# Side-chain swaps in a minibinder against a bacterial isochorismatase family protein

The target is a bacterial isochorismatase family protein.

Target sequence: MLVKENAALLLIDMQGKLAQSMFEPDMVLENCAKLIQAAKLFEMPILILEQYPKGLGPTAPALRELLGDQPAIEKVFFSACDSEEFQQQLRDAGRRQLLVAGIEAHVCVYQTVRDLLKQPYEVHVASDAVSSRTEWNRNIALERMREMGAVITSTEMALFEMMRAAKGDLFKPFAQIVK

Starting minibinder: SESRRVSERLTREARRETSGLSAPERYLVDLFIRAAVVAVDDQDASRAELEERAGAFESPRAREVLREKLDVMFAR

Predicted structure:
Amino acid sequence: MLVKENAALLLIDMQGKLAQSMFEPDMVLENCAKLIQAAKLFEMPILILEQYPKGLGPTAPALRELLGDQPAIEKVFFSACDSEEFQQQLRDAGRRQLLVAGIEAHVCVYQTVRDLLKQPYEVHVASDAVSSRTEWNRNIALERMREMGAVITSTEMALFEMMRAAKGDLFKPFAQIVK
Amino acid sequence: SESRRVSERLTREARRETSGLSAPERYLVDLFIRAAVVAVDDQDASRAELEERAGAFESPRAREVLREKLDVMFAR
Repeated sequence: MLVKENAALLLIDMQGKLAQSMFEPDMVLENCAKLIQAAKLFEMPILILEQYPKGLGPTAPALRELLGDQPAIEKVFFSACDSEEFQQQLRDAGRRQLLVAGIEAHVCVYQTVRDLLKQPYEVHVASDAVSSRTEWNRNIALERMREMGAVITSTEMALFEMMRAAKGDLFKPFAQIVK
Repeated sequence: SESRRVSERLTREARRETSGLSAPERYLVDLFIRAAVVAVDDQDASRAELEERAGAFESPRAREVLREKLDVMFAR
């Protein structure tokens, strides 16, 4: 079960017009925005990856606005785990539960999740916050990651799991995020 | 949609035209084309901006193919 004090959010390659070319792009963008807002509310670290941004451009403006000034980790590898900067930020975050969102589900997301599961991490994939160009590749990627040992979840499942109770100082702002 | 149909056609052509590149670089060419078609159709990027991004690719062959695909995108 996700615990907000032990979790970090991984946002993979949600870059501008590329994200708009995915299967169900509006749903994925909206759910990534909810995950970012909740992560900030819960004081969860966020690790931001960008694939070759010199050629592919930056993270989507709507998400960039929510993320503030925090820079993205640039990579040319498909797996984020091949980036020394990502590995260092992951160690610095000191979290053992990783909630994963982004694109493409069957390439960078899949390969990152595979590699994280070889390390002592509990990996959760928000199934409605990942996608690929085709629905088929998104679905196969989710099935494969589940078989490898990732916990397949949804945005609301993960967020309510970490909130736990409909009470306390965080509940009212939380309810606005998920409404 | 028309953007998806155009991007599928252009990425298919680019795969044939970059057969000598590594699989990772060919995938980045594919991603560039998919993003660029959307940007052009939304009128959210200038030709100069997209040519600069295409110029960031290290392979001369990739840069050549991408510039040719930009020609097609902007001629529409």

All structures and outcomes here are computed predictions, not laboratory measurements.

## Thr11 to Glu

What does a negative charge do on the binder's first helix? Thr11 only grazes the target's Arg133. With Glu there, predicted affinity falls relative to the starting design, our parent sequence. The variant cannot be placed reliably on the target, and the slight original contact does not explain the loss.

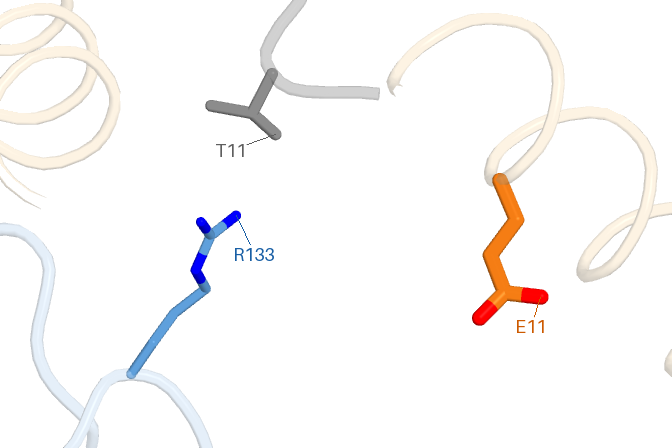
Thr11 to Glu near target Arg133, with the variant laid onto the parent's pose, the old side chain gray, the new one orange and the target blue. Throughout, dashed lines are the polar contacts of just the one model drawn; the text follows the consensus of the predictions, so the two can differ.

## Leu28 to Ala, Ala35 to Ile, Asp44 to His

How do swaps of size and charge combine? Binder Leu28 rests against target Gln51 and Tyr52, Ala35 against Lys17 and Leu18, and Asp44 forms a salt bridge with Lys17. The variant is disfavored by the calculation and has no dependable pose. A cavity at 28, crowding at 35 or the missing charge at 44 could each be responsible.

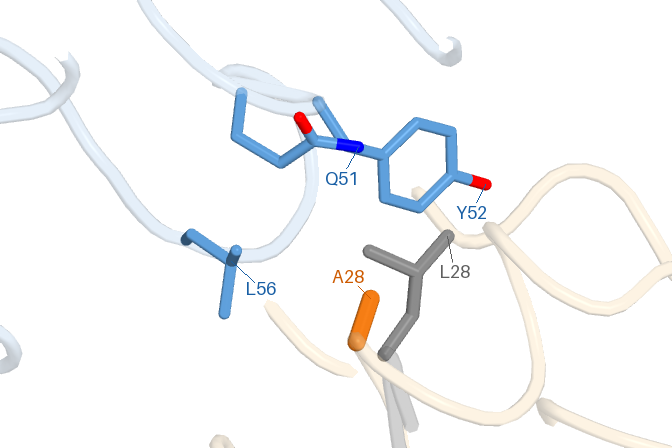
Leu28 to Ala, with target Gln51, Tyr52 and Leu56.

## Tyr27 to Ile

Can a branched side chain stand in for a ring? Tyr27, on the binder's second helix, lies against target Phe78 and Val107 and hydrogen-bonds to Glu104. The Ile variant is predicted to bind much worse, and its placement is uncertain. Ile is hydrophobic too, so the likely loss is Tyr's particular pairing of a broad ring with a hydroxyl.

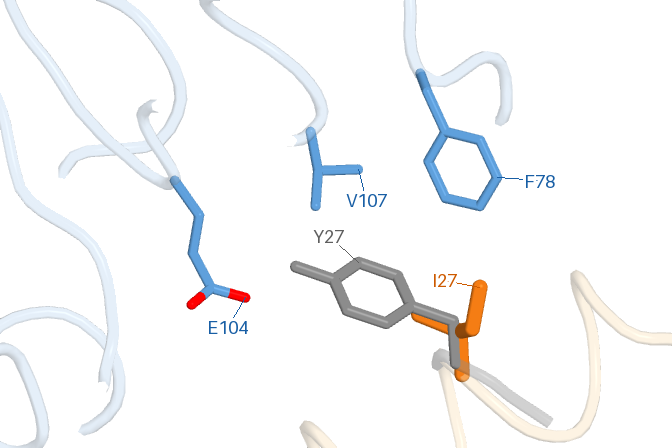
Tyr27 to Ile, with target Phe78, Glu104 and Val107.

## Phe32 to Ile

Does the same exchange of ring for branch matter further along the helix? Binder Phe32 just brushes target Gly55 and Leu56. Predicted affinity falls sharply with Ile, and no clear binding mode emerges. Such light contact hardly accounts for this; the ring may instead support the binder's own fold.

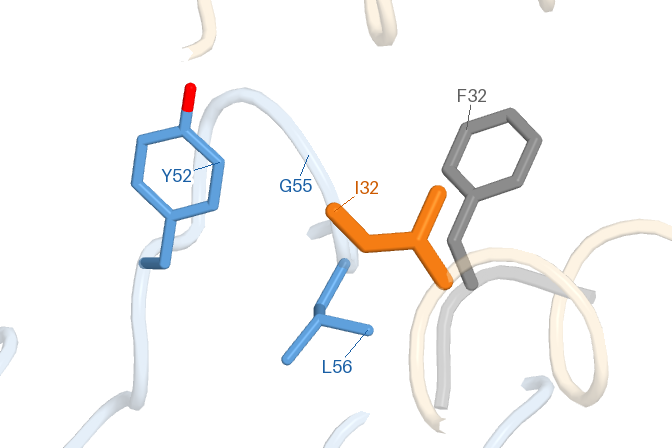
Phe32 to Ile, with target Tyr52, Gly55 and Leu56.

## Leu31 to Asn

What happens when a polar group meets two leucines? Binder Leu31 nestles against target Leu18 and Leu56. The Asn variant comes out behind in the prediction.

Asn reaches both leucines, and binder Phe57 gains contact with target Gly55. However, binder Pro24 leaves target Phe78, and the hydrogen bonds from Tyr27 to target Glu104 and from Phe57 to target Tyr52 disappear. An amide probably suits this greasy patch poorly and shifts how the binder sits.

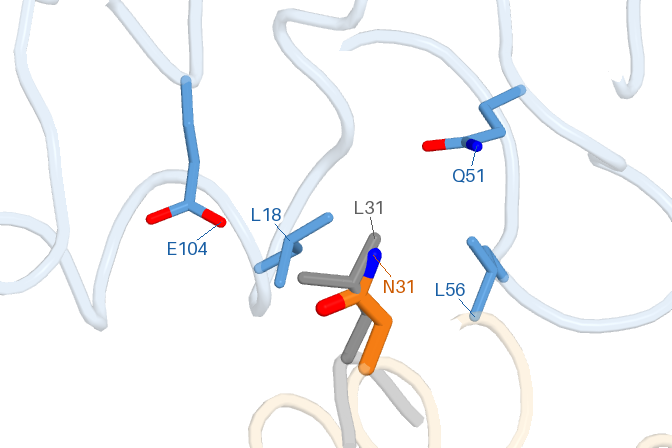
Leu31 to Asn, with target Leu18, Gln51, Leu56 and Glu104.

## Leu28 to Phe, Leu31 to Val, Val38 to Thr

How does the second helix respond to reshaping? Its Leu28 meets target Gln51 and Tyr52, Leu31 meets Leu18 and Leu56, and Val38 meets Lys17. Predicted affinity is far lower, with no trustworthy pose. Phe adds bulk, Val shortens the reach and Thr adds polarity, so the fit may suffer in several places that this variant cannot separate.

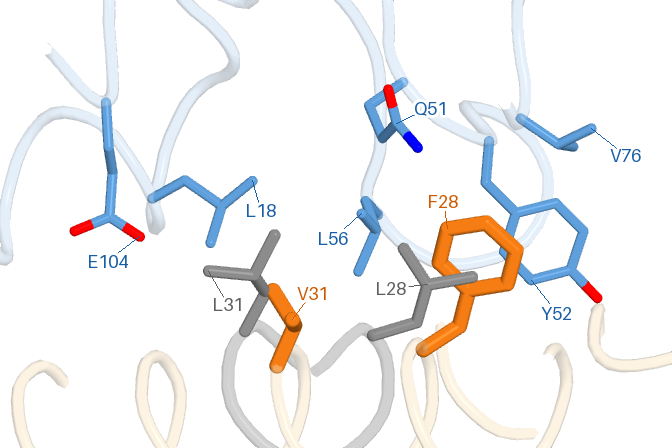
Leu28 to Phe and Leu31 to Val, with target residues including Leu18, Gln51, Tyr52 and Leu56.

## Tyr27 to Arg, Ala39 to Asp, Phe57 to Leu

What if new charges face opposite charges on the target? Binder Tyr27 contacts target Phe78, Val107 and Glu104, and Ala39 touches Lys17. Phe57, in a binder loop, leans on target Tyr52 and makes a backbone hydrogen bond to it.

The calculation strongly disfavors this variant and yields no convincing complex. Losing Tyr27 could be enough, given the Ile result, though the other swaps may contribute.

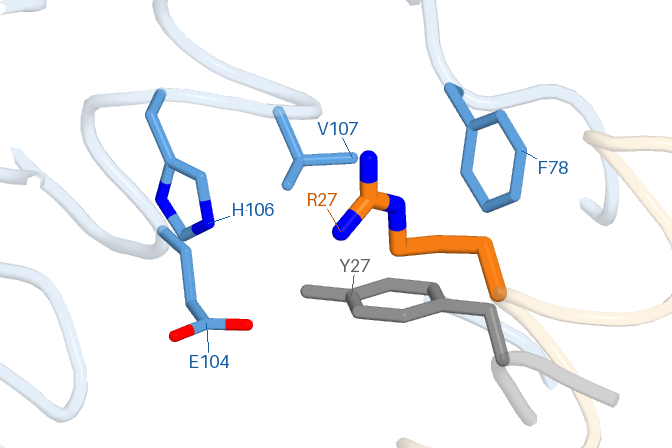
Tyr27 to Arg, with target Phe78, Glu104, His106 and Val107.

## Ala45 to Gln

Does a longer, polar side chain matter at the rim? Ala45, in a binder loop, has no consistent contact with the target. With Gln, predicted affinity rises, and this variant becomes the parent sequence.

Gln45 lightly touches target Lys17, while binder Asp44 keeps its salt bridge to that lysine but no longer nestles against it. The loop may settle more comfortably, although these small shifts do not clearly explain the gain.

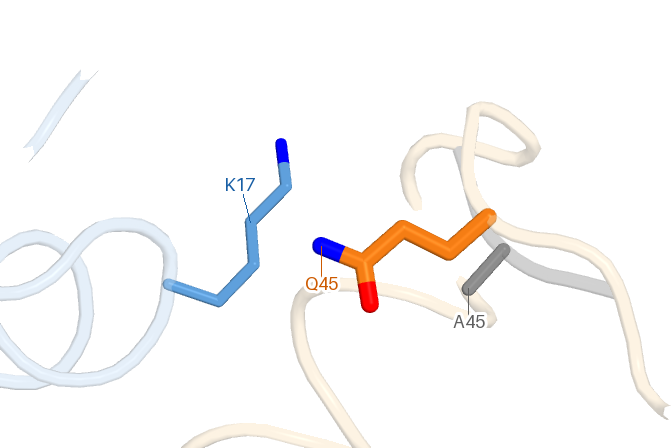
Ala45 to Gln, with target Lys17.

## Gly20 to Ser, Asp30 to Glu, Arg34 to Ser

What follows from changing the charged groups around target Arg133? Binder Gly20 sits in a loop with no lasting target contact, and Asp30 forms a salt bridge with Arg133. Binder Arg34 pairs with target Glu104 but also presses against the like-charged Arg133. The variant comes out far ahead in the prediction, and all three swaps join Gln45 in the parent sequence.

Ser20 stays off the target, Glu30 keeps the salt bridge, and Ser34 hydrogen-bonds to target Ser21. Binder Tyr27 now also rests on Glu104 and Leu31 on Arg133, while binder Arg15 is no longer close to Arg133. Less repulsion and closer packing plausibly outweigh the lost Glu104 salt bridge, but no single swap can be credited.

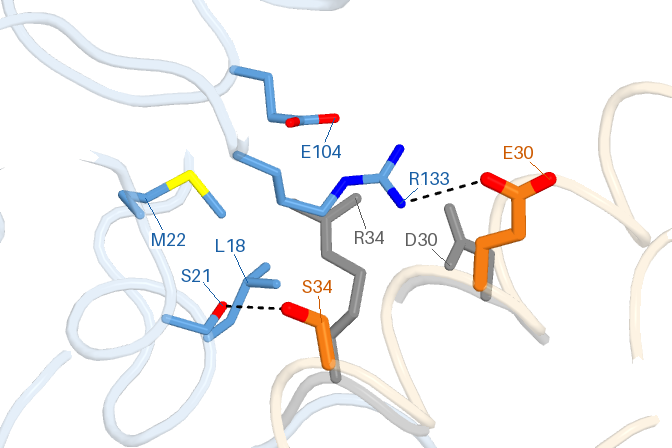
Arg34 to Ser and Asp30 to Glu, with target Leu18, Ser21, Met22, Glu104 and Arg133.

## Glu58 to Ile

Is there a role for a hydrophobic residue beside binder Phe57? Glu58 only skims target Tyr52. Predicted affinity is essentially unchanged with Ile, so the parent sequence stays. Ile makes no regular target contact, suggesting that this loop position adds little to the interface.

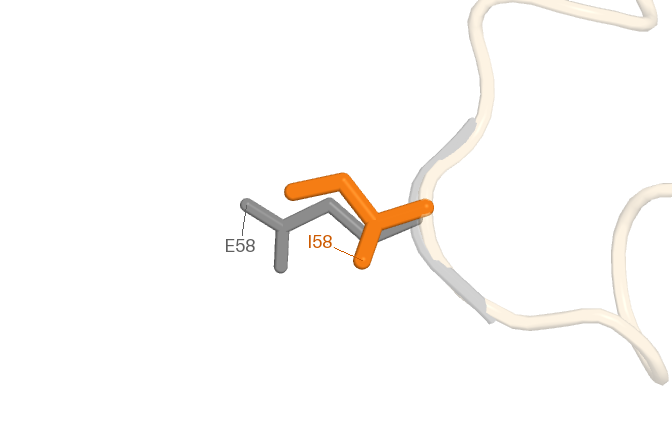
Glu58 to Ile, with no target residue near enough to draw.

## Arg4 to Tyr

How does a ring fare near the binder's N-terminus? Arg4 hydrogen-bonded to the backbone of target Arg133 in the starting design, but only grazes that residue in the current parent. The variant comes out level in the prediction and is not kept. Tyr brushes target Arg133 and Thr134, probably too lightly to matter.

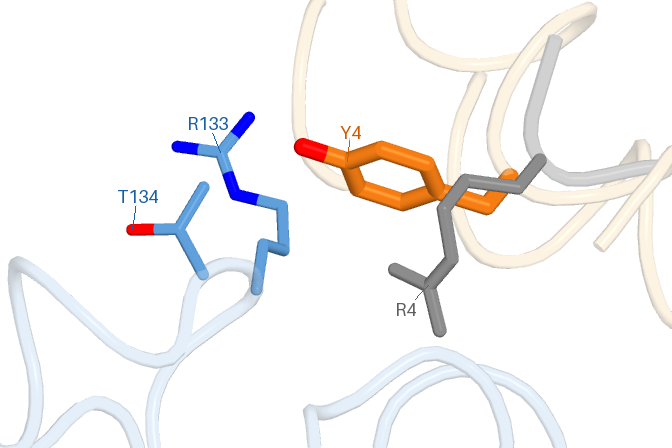
Arg4 to Tyr, with target Arg133 and Thr134.

## Arg4 to Met

And a flexible, uncharged side chain there? The swap again replaces binder Arg4 and its faint contact with target Arg133. This variant is predicted to bind about as well as the parent sequence, which stands. Met has no persistent target contact, so the arginine appears dispensable in this background.

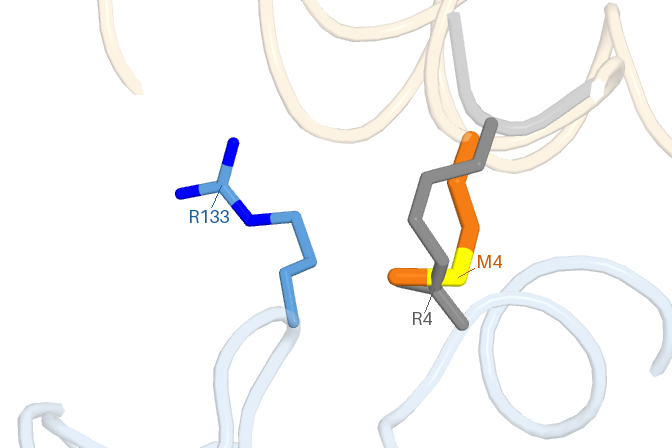
Arg4 to Met, with target Arg133.

## Ala56 to Gln

What does extra length do on the third helix? Binder Ala56 touches target Lys54 and makes a backbone hydrogen bond to Tyr52. The calculation has no real preference, and Ala stays. Gln preserves both interactions, likely because they depend little on the outer part of the side chain.

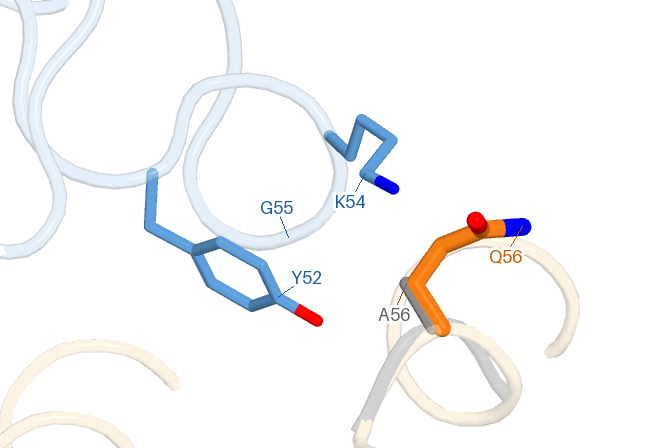
Ala56 to Gln, with target Tyr52, Lys54 and Gly55.

## Leu31 to Met, Phe32 to Asp, Ser34 to Thr

How does the middle of the second helix take a mixed set of swaps? Binder Leu31 now contacts target Leu18, Leu56 and Arg133, Phe32 skims Gly55 and Leu56, and Ser34 hydrogen-bonds to Ser21. Predicted affinity falls steeply, the pose is unresolved, and the parent sequence is retained. Replacing Phe32 with a charge is a reasonable suspect, since even Ile was costly there, but Met and Thr are not cleared.

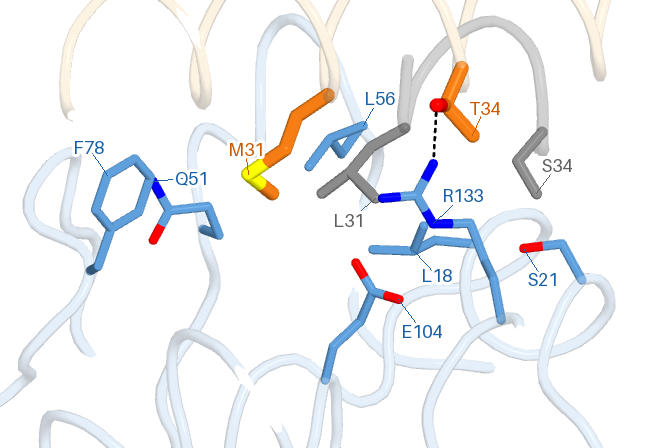
Leu31 to Met and Ser34 to Thr, with target residues including Leu18, Ser21, Leu56 and Arg133.

## Arg4 to Glu, Thr11 to Tyr, Ser34 to Ala

What comes of pairing first-helix swaps with a smaller residue at 34? Binder Arg4 and Thr11 both graze target Arg133, and Ser34 hydrogen-bonds to target Ser21. Predicted affinity holds about steady, and the swaps are not adopted.

Glu4 makes no stable contact, Tyr11 lies against Arg133, and Ala34 lightly touches Ser21 and Arg133. The Ser34 hydrogen bond may be optional, or the new Tyr contact may offset its loss.

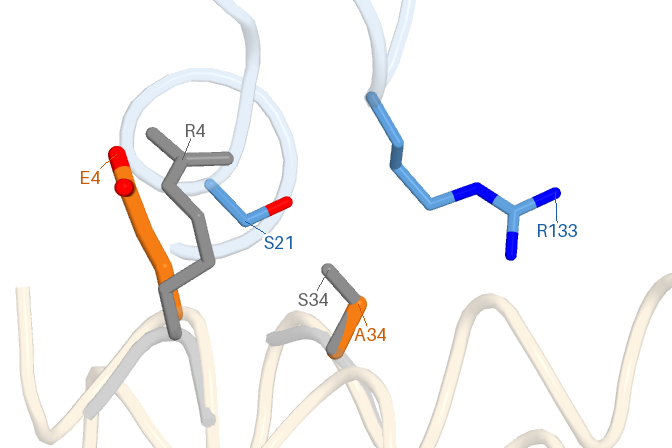
Ser34 to Ala and Arg4 to Glu, with target Ser21 and Arg133.

## What this target wants

The best design carries Gly20 to Ser, Asp30 to Glu, Arg34 to Ser and Ala45 to Gln. It is predicted to bind far better than the start, with a confidently modelled interface.

Final sequence: SESRRVSERLTREARRETSSLSAPERYLVELFISAAVVAVDDQDQSRAELEERAGAFESPRAREVLREKLDVMFAR

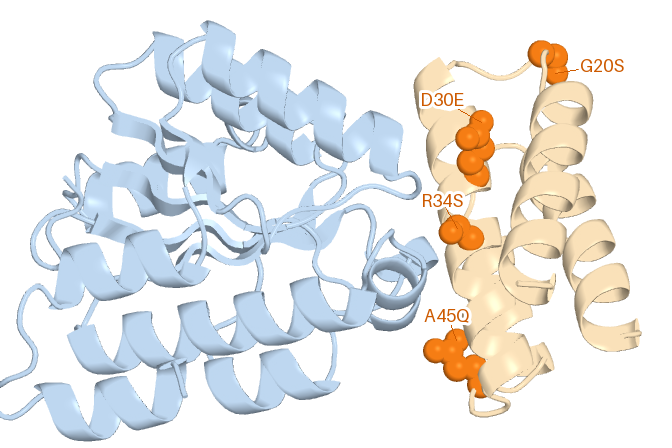
The final complex, with the target pale blue, the binder pale orange and the changed side chains as orange spheres.

The predictions favor a hydrophobic face on the binder's second helix: Tyr27 for target Phe78, Val107 and Glu104, Leu31 for target Leu18 and Leu56, and Phe32 despite its slight contact. Binder Pro24, Leu28, Ala35, Val38 and Ala39 complete that face, while Arg53, Ala56 and Phe57 meet the target's Tyr52 to Gly55 stretch, though most of these were never varied alone.

Around this core, the favored design answers positive charges with acids: Glu30 for target Arg133, and Asp42 and Asp44 for target Lys17, with Gln45 alongside. It also has a small, neutral residue at 34, where Arg previously sat against Arg133. Binder positions 4, 56 and 58 tolerate the swaps tried. The predictions argue against removing the rings at 27 or 32, putting a polar amide at 31, or assuming that an acid near Arg133, such as Glu11, will help.